Design review of a minibinder against a bacterial DnaJ domain-containing protein

This site on a bacterial DnaJ domain-containing protein posed a mixed chemical problem: a binder had to cover nonpolar helical surface without stranding the charges and backbone groups around it. Every structure here was computer-generated, and every outcome was predicted from those structures rather than measured.

Target sequence: MHTVKLNGKEIKLFRDEVASHQKLAELIRKAERKCLRQLNLEDSATKAEIKARFKDLVKRHHPDLNRGDRRSEDKLREVIQAYNYLKQAGLV

Starting binder, 94 residues: SEMRVLAIIAQVYRLGADPGKKRRLIAALRRELPKLRGYEAEGVRQLIQMAAGPPPEFPRHAARFAQAMAGLPPEERERFADRIFRIMDEVDSQ

Predicted structure:
């Protein structure tokens, strides 16, 4: 990227760059927040808290304790998917 | 899926914040690159640029990575994503 004189083009380039960073950061944060909410956790949750909550939710919604309950099966799937995202993203 | 692509991007960002892990990630990706062709090779090139390039360029390279992933058939995309996660997992564990 070459430096150009300060003008409308240069200002537009900086604006586009900031928007791209902000949009990417928003997407990443939105996905993390969604997954944390699916585990009933605050944005400040630590790795240890995320692991502990996952284990608790798996126990609560395990088929052995909730045989035939569709909502528990859907919740368990949701919990597993949320945890997998957090793990793959390096937050666990 | 879109979530897995986003997870890879987020993990590259986090690994890149640690100088030692950043170096190991770049080295591991460079070792993989010659083994790959087409959209997989392009994807790895973009991951390298995200990790090694100037911070302002990160979103552009992340977008190009996502485009390369989208160019793969679904089964190949998932296998490739798994390959990248294994690399990143190994880097993160050290």
């Amino acid at each position: 990227m070459h430096t150009v004189k300060l003008n409308g083009k240069e200002i537009k380039l900086f604006r586009d760059e900031v928007a791209s960073h902000q949009k990417l950061a928003e997407l990443i944060r939105k996905a993390e927040r969604k997954c944390l909410r699916q585990l009933n956790l605050e944005d400040s949750a630590t790795k240890a808290e995320i692991k502990a909550r996952f284990k608790d939710l798996v126990k609560r919604h395990h088929p052995d304790l909730n045989r035939g309950d569709r909502r528990s099966e859907d919740k368990l799937r949701e919990v597993i998917q949320a945890y997998n995202y957090l793990k793959q993203a390096g937050l666990v | 899926s879109e979530m897995r692509v986003l997870a890879i991007i987020a993990q590259v960002y986090r690994l890149g914040a640690d100088p030692g892990k950043k170096r190991r990630l770049i080295a591991a990706l460079r070792r993989e690159l010659p083994k790959l062709r087409g959209y997989e090779a392009e994807g790895v090139r973009q991951l390298i640029q995200m990790a090694a390039g100037p911070p302002p360029e990160f979103p552009r390279h992340a977008a190009r990575f996502a485009q390369a992933m989208a160019g793969l058939p679904p089964e190949e995309r998932e296998r490739f994503a798994d390959r990248i996660f294994r690399i990143m997992d190994e880097v993160d564990s050290q």

Initially, the binder's first helix lay against target L24, I28, A31, Y85, Q88 and A89, with binder R14 forming a salt bridge to target E32. The fourth helix met target S20, H21 and L24, and the fifth met target Q88. Residues below are the binder's unless marked as the target's.

1. L6R with A7L made for a far worse predicted binder than the starting design. In the first helix, L6 had rested on target I28, and A7 on target Y85, Q88 and A89. No reliable pose emerged, possibly because a charge met nonpolar surface or leucine crowded alanine's space.

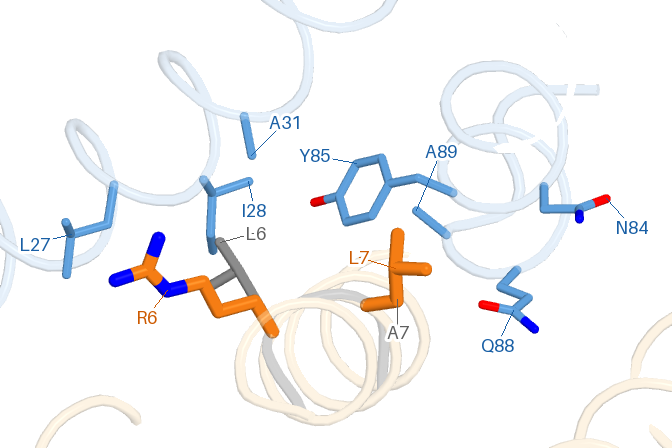
A7L and L6R overlaid on the earlier pose near target I28 and Y85, with old side chains gray, new ones orange and target residues blue. Here and below, any dashes link polar atoms that lie close in one sampled model; the discussion ignores those that don't recur across predictions.

2. With I8A and Q67R, predicted binding came out stronger, and this candidate became the working design. In the fourth helix, Q67 had lacked a steady partner, whereas arginine lay against target R15 and hydrogen-bonded to its backbone. A66 also gained target F14. Position 8 made no steady contact either way, though neither replacement was tested alone.

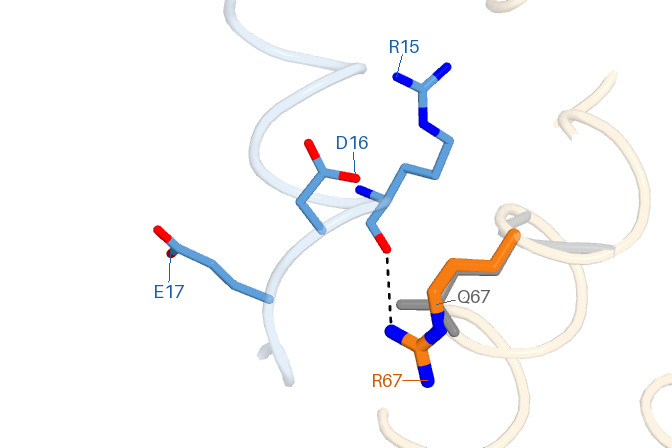
Q67R near target R15, D16 and E17, with the old binder overlaid on the new pose.

3. The Q11R, R67Q and G71A replacements helped modelled binding and were carried forward. Q11 had touched only target A89; arginine added target G90 and a hydrogen bond to the backbone of target Q88. A long, positive donor plausibly suited the exposed carbonyls at that helix end. Reverting position 67 gave up target R15, position 71 stayed out of contact, and A62 gained target F14.

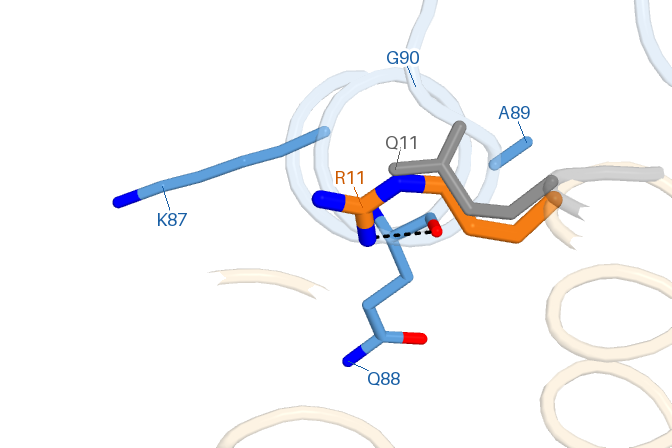
Q11R beside target Q88, A89 and G90.

4. With L6K, R11Q and A70M, the binder was predicted to hold the target far less tightly. L6 had touched target L27, R11 had bonded to target Q88, and A70 had no steady partner. The candidate could not be placed confidently, perhaps because it put charge against leucine while shortening the donor at position 11.

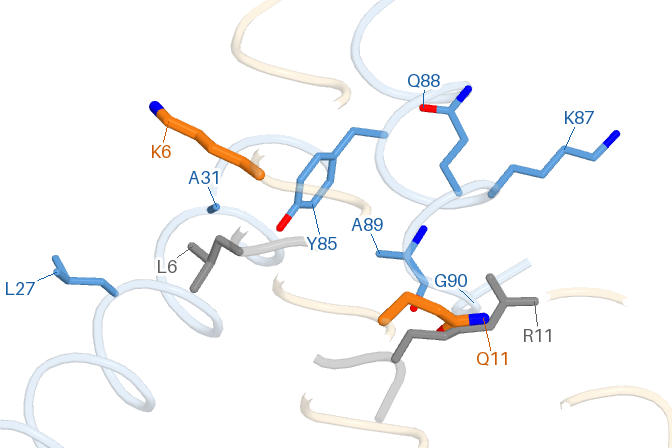
L6K and R11Q near target L27 and Q88.

5. Given L6F, R14W and A62M, the candidate was expected to fall short of the working design. F6 spread from target L27 onto target L6, I28 and Y85, while M62 traded target F14 for target L13 and L24. W14 met target I28 and replaced the salt bridge to target E32 with a hydrogen bond. The pose shifted and I9 left target L24, suggesting that the added bulk displaced existing packing.

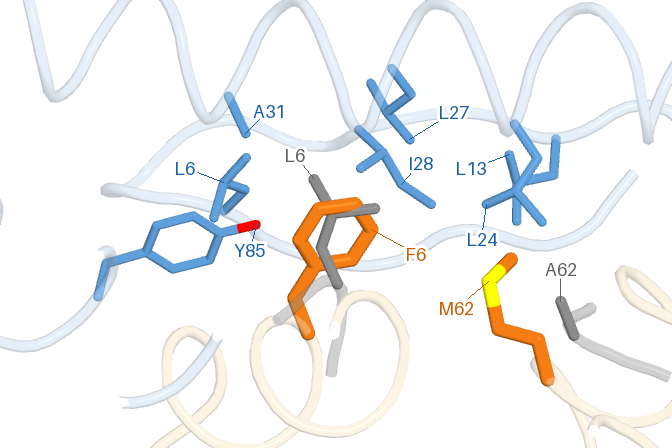
L6F and A62M among target L6, L13, L24, L27 and Y85.

6. V5T, R14N and E57D made for a better predicted binder, which became the working design. N14 kept the hydrogen bond to the backbone of target A89 but gave up the salt bridge to target E32. T5 only grazed target L6, and position 57 remained without a partner. Elsewhere, R60 gained a salt bridge to target E17, so the benefit may have been indirect.

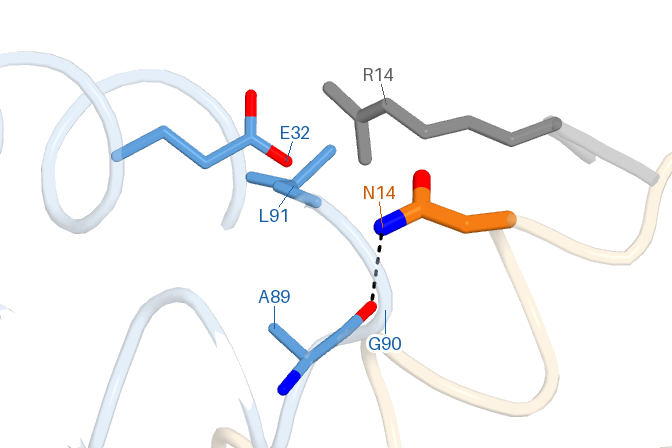
R14N near target E32, A89 and L91.

7. With E2H and P59L, computed binding came out far weaker. Histidine lost E2's hydrogen bonds to the loop backbone at target N7 and G8. Position 59 moved from target S20 and H21 to target H21 and L24, and I9 lost target L24, as though leucine had competed for that surface.

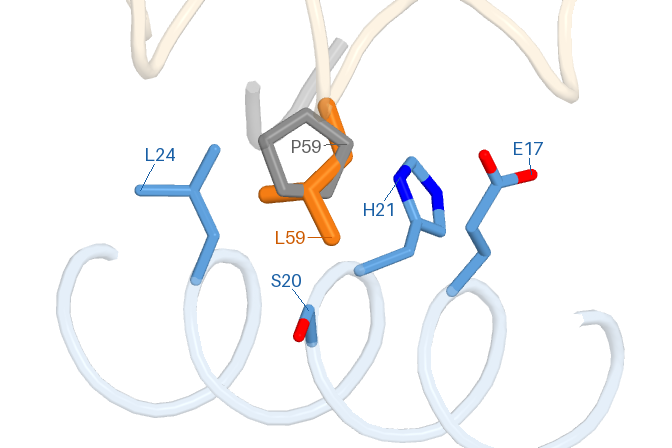
P59L beside target S20, H21 and L24.

8. The A7V and N14Y replacements badly hurt predicted binding. A7 had fitted against target Y85 and Q88, and N14 had bonded to target A89. No dependable pose remained; a branched side chain or a large ring may have been too much for this close approach.

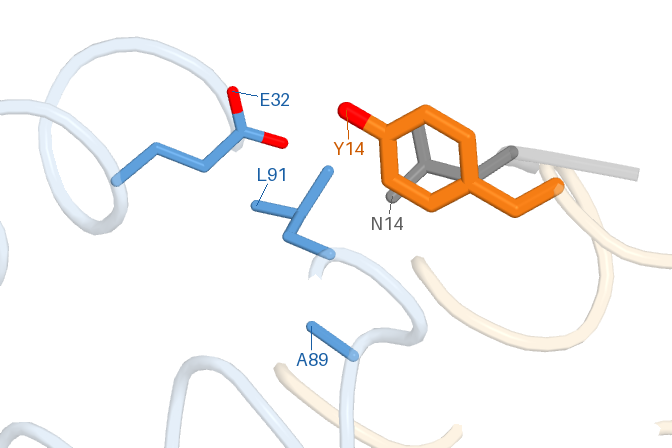
N14Y overlaid on the earlier pose near target E32, A89 and L91.

9. With M3A, R11Y and N14R, the modelled binder appeared to bind less tightly. Alanine only brushed target Y85, which methionine had covered. Y11 and R14 touched target A89 and L91 respectively, but both positions lost their backbone hydrogen bonds, and R60 lost its salt bridge. Packing alone apparently did not compensate.

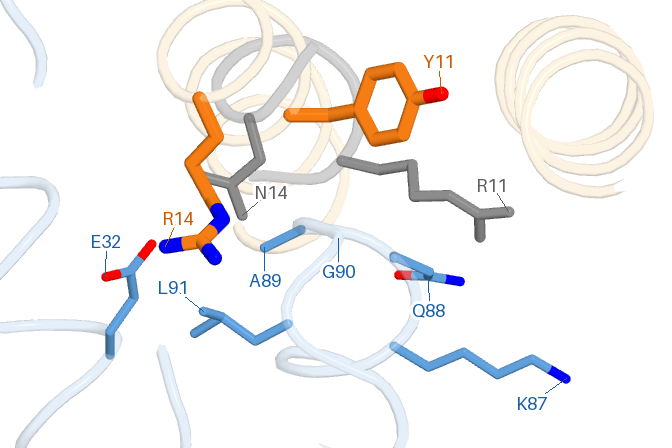
R11Y and N14R near target Q88, A89 and L91.

10. Given M3D, P56S and F85G, the candidate was expected to fall far short in binding. Aspartate scarcely reached target Y85, glycine left target Q88, and serine lost a faint contact with target E17. R11's hydrogen bond and R60's salt bridge also disappeared. Removing two large nonpolar side chains probably loosened the interface.

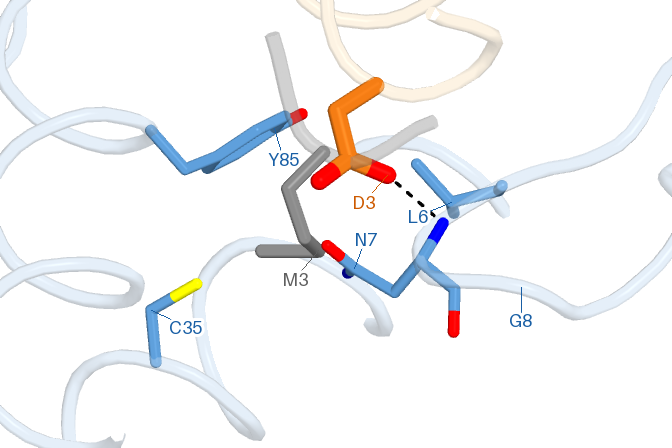
M3D near target L6, N7 and Y85.

11. R11M with P56K made for a far worse predicted binder, with no trustworthy pose. Methionine kept much of arginine's length but could not donate its hydrogen bond to target Q88. P56 had only skimmed target E17, although its rigidity may have mattered.

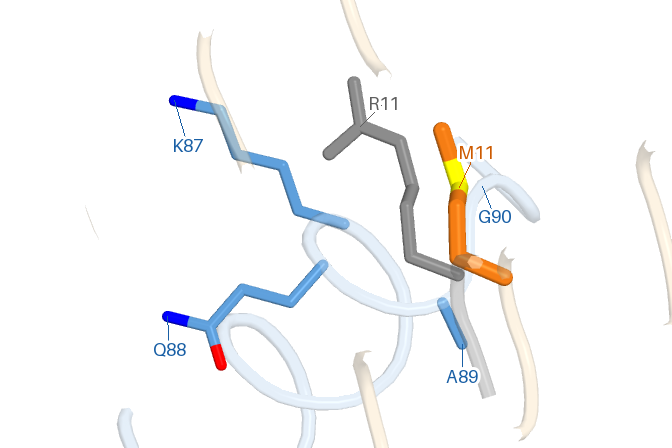
R11M beside target Q88, A89 and G90.

12. With E2I, L6Y and P55Q, predicted binding came out much weaker. Isoleucine lost the bonds to target N7 and G8, and glutamine lost a slight contact with target H21. Y6 retained target L27 but not target N7, while Y13 slipped off target I28, hinting that the larger ring disturbed the first helix.

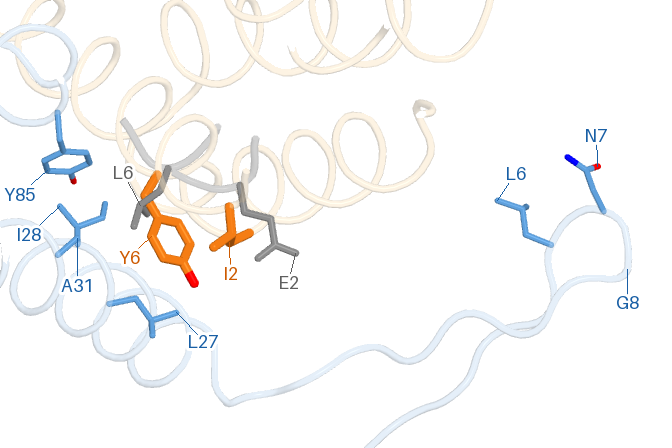
L6Y and E2I near target N7, G8 and L27.

13. The R11Q, Y13Q and F58I replacements sharply hurt modelled binding. Q11 lost the bond to target Q88. Y13 had covered target H21, A25 and I28, and F58 target L24, but their replacements made only glancing contacts, consistent with a need for broad rings. N14's hydrogen bond and R60's salt bridge went too.

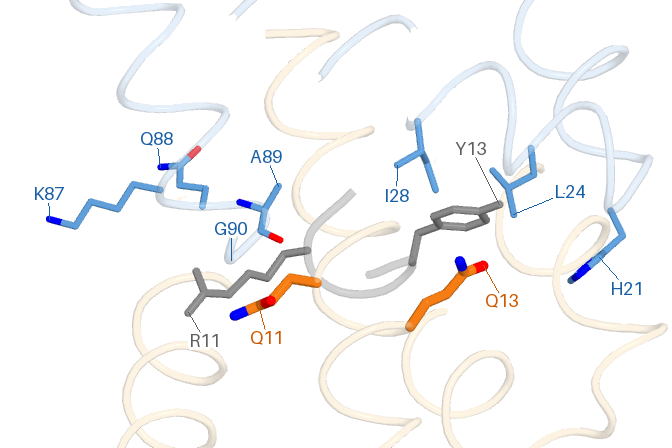
R11Q and Y13Q near target H21, I28 and Q88.

14. With A10I, R11Q and Y13M, the binder was predicted to bind far less tightly, and its placement became uncertain. Isoleucine may have crowded target I28, where alanine had sat, but the candidate also lacked the arginine donor and tyrosine ring.

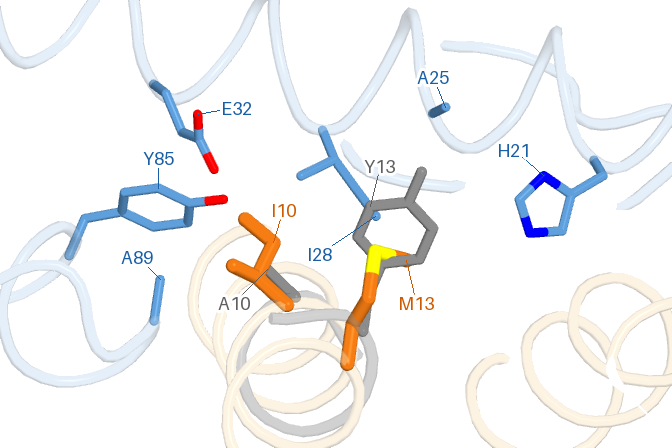
A10I and Y13M overlaid on the earlier pose near target H21, A25 and I28.

15. Given E2D and Y13F, the candidate was expected to bind about as well as the working design, and was not kept. Phenylalanine preserved contact with target H21, A25 and I28, suggesting that the hydroxyl was dispensable. D2 lost the bonds to target N7 and G8, so their loss alone was unlikely to explain candidates 7 and 12.

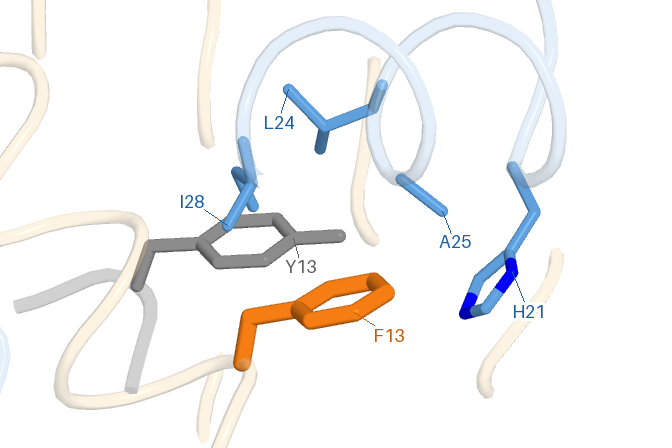
Y13F against target H21, A25 and I28.

16. P55R with F85M made for a much poorer predicted binder. Position 55 still grazed target H21 and position 85 still met target Q88, while N14 lost its bond to target A89. These modest changes did not fully explain so large a drop.

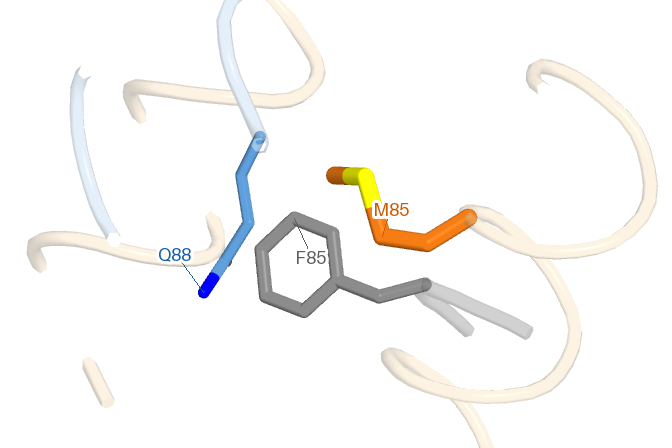
F85M beside target Q88.

17. With R4Y, Q67P and F85W, computed binding came out far weaker, without a reliable pose. Q67 had rested on target V4 and F85 on target Q88, which R4 had brushed. Proline may have disrupted the fourth helix, or the larger rings may not have fitted.

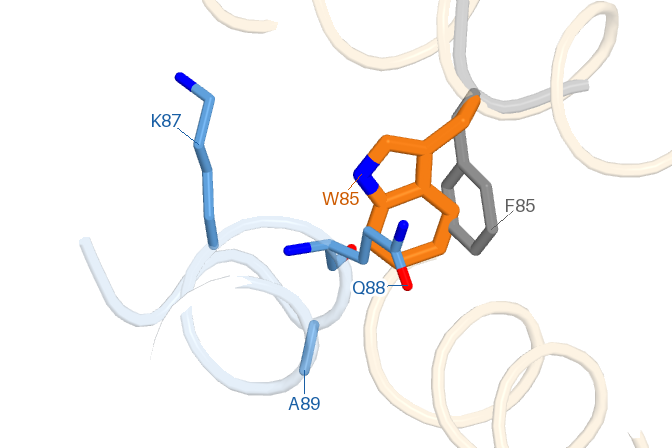
F85W overlaid on the earlier pose near target K87 and Q88.

18. The R4N and F85K replacements greatly hurt predicted binding. Position 4 stayed marginal against target Q88. Lysine kept that partner but also met target K87, bringing like charges together, a possible penalty. R11 also lost its backbone hydrogen bond.

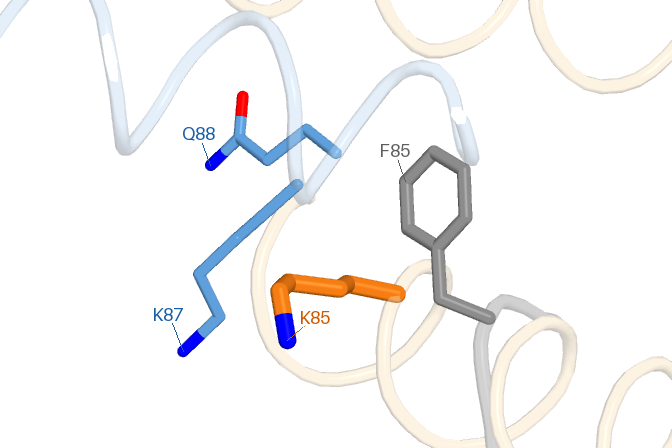
F85K beside target K87 and Q88.

19. With E2M, A7S and R60H, the modelled binder appeared to bind much less tightly. Serine kept alanine's contacts and added a hydrogen bond to target Q88, but M2 left target N7 and G8. Histidine, shorter and mostly uncharged, lost the salt bridge to target E17, a plausible cause that was not isolated.

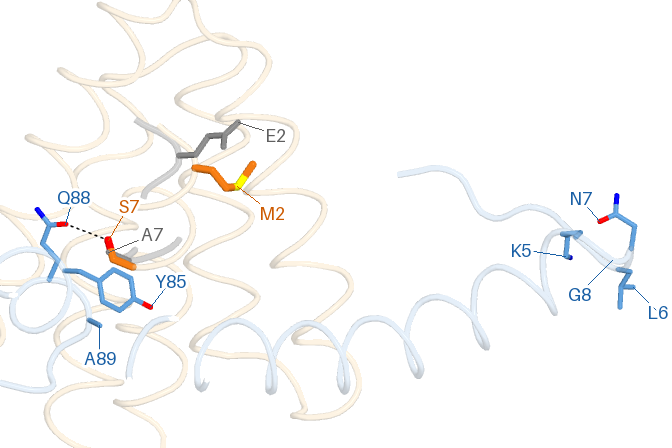
A7S and E2M near target N7, G8, Y85 and Q88.

Candidate 6 was the best overall and was predicted to bind far better than the start. It carried V5T, I8A, Q11R, R14N, E57D and G71A.

Final sequence: SEMRTLAAIARVYNLGADPGKKRRLIAALRRELPKLRGYEAEGVRQLIQMAAGPPPDFPRHAARFAQAMAALPPEERERFADRIFRIMDEVDSQ

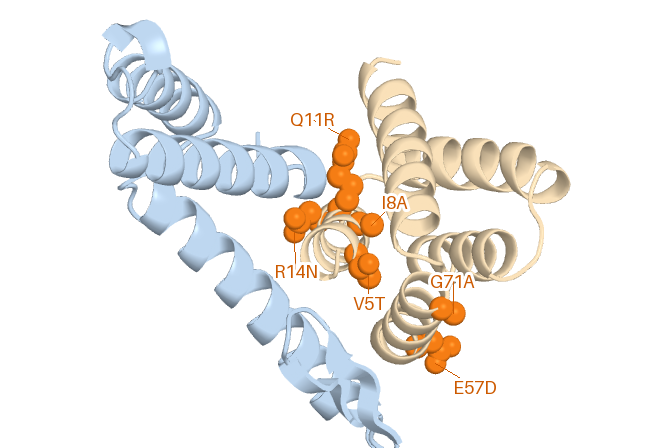
The final complex, with the target pale blue, the binder pale orange and side chains that differ from the start as orange spheres.

The predictions favored a closely fitted first helix: methionine at 3 against target Y85, leucine at 6 against target L27, isoleucine at 9 against target L24, alanines at 7 and 10, and tyrosine or phenylalanine at 13. They also favored R11 and N14 as donors to the backbone of target Q88 and A89. Support came from F58 on target L24, P59 on target S20 and H21, R60 paired with target E17, and F85 on target Q88. They disfavored charge or rings at 6, added bulk at 7 and 10, and replacing M3, R11 or F85. Because replacements always came in groups, each of these preferences remained an inference.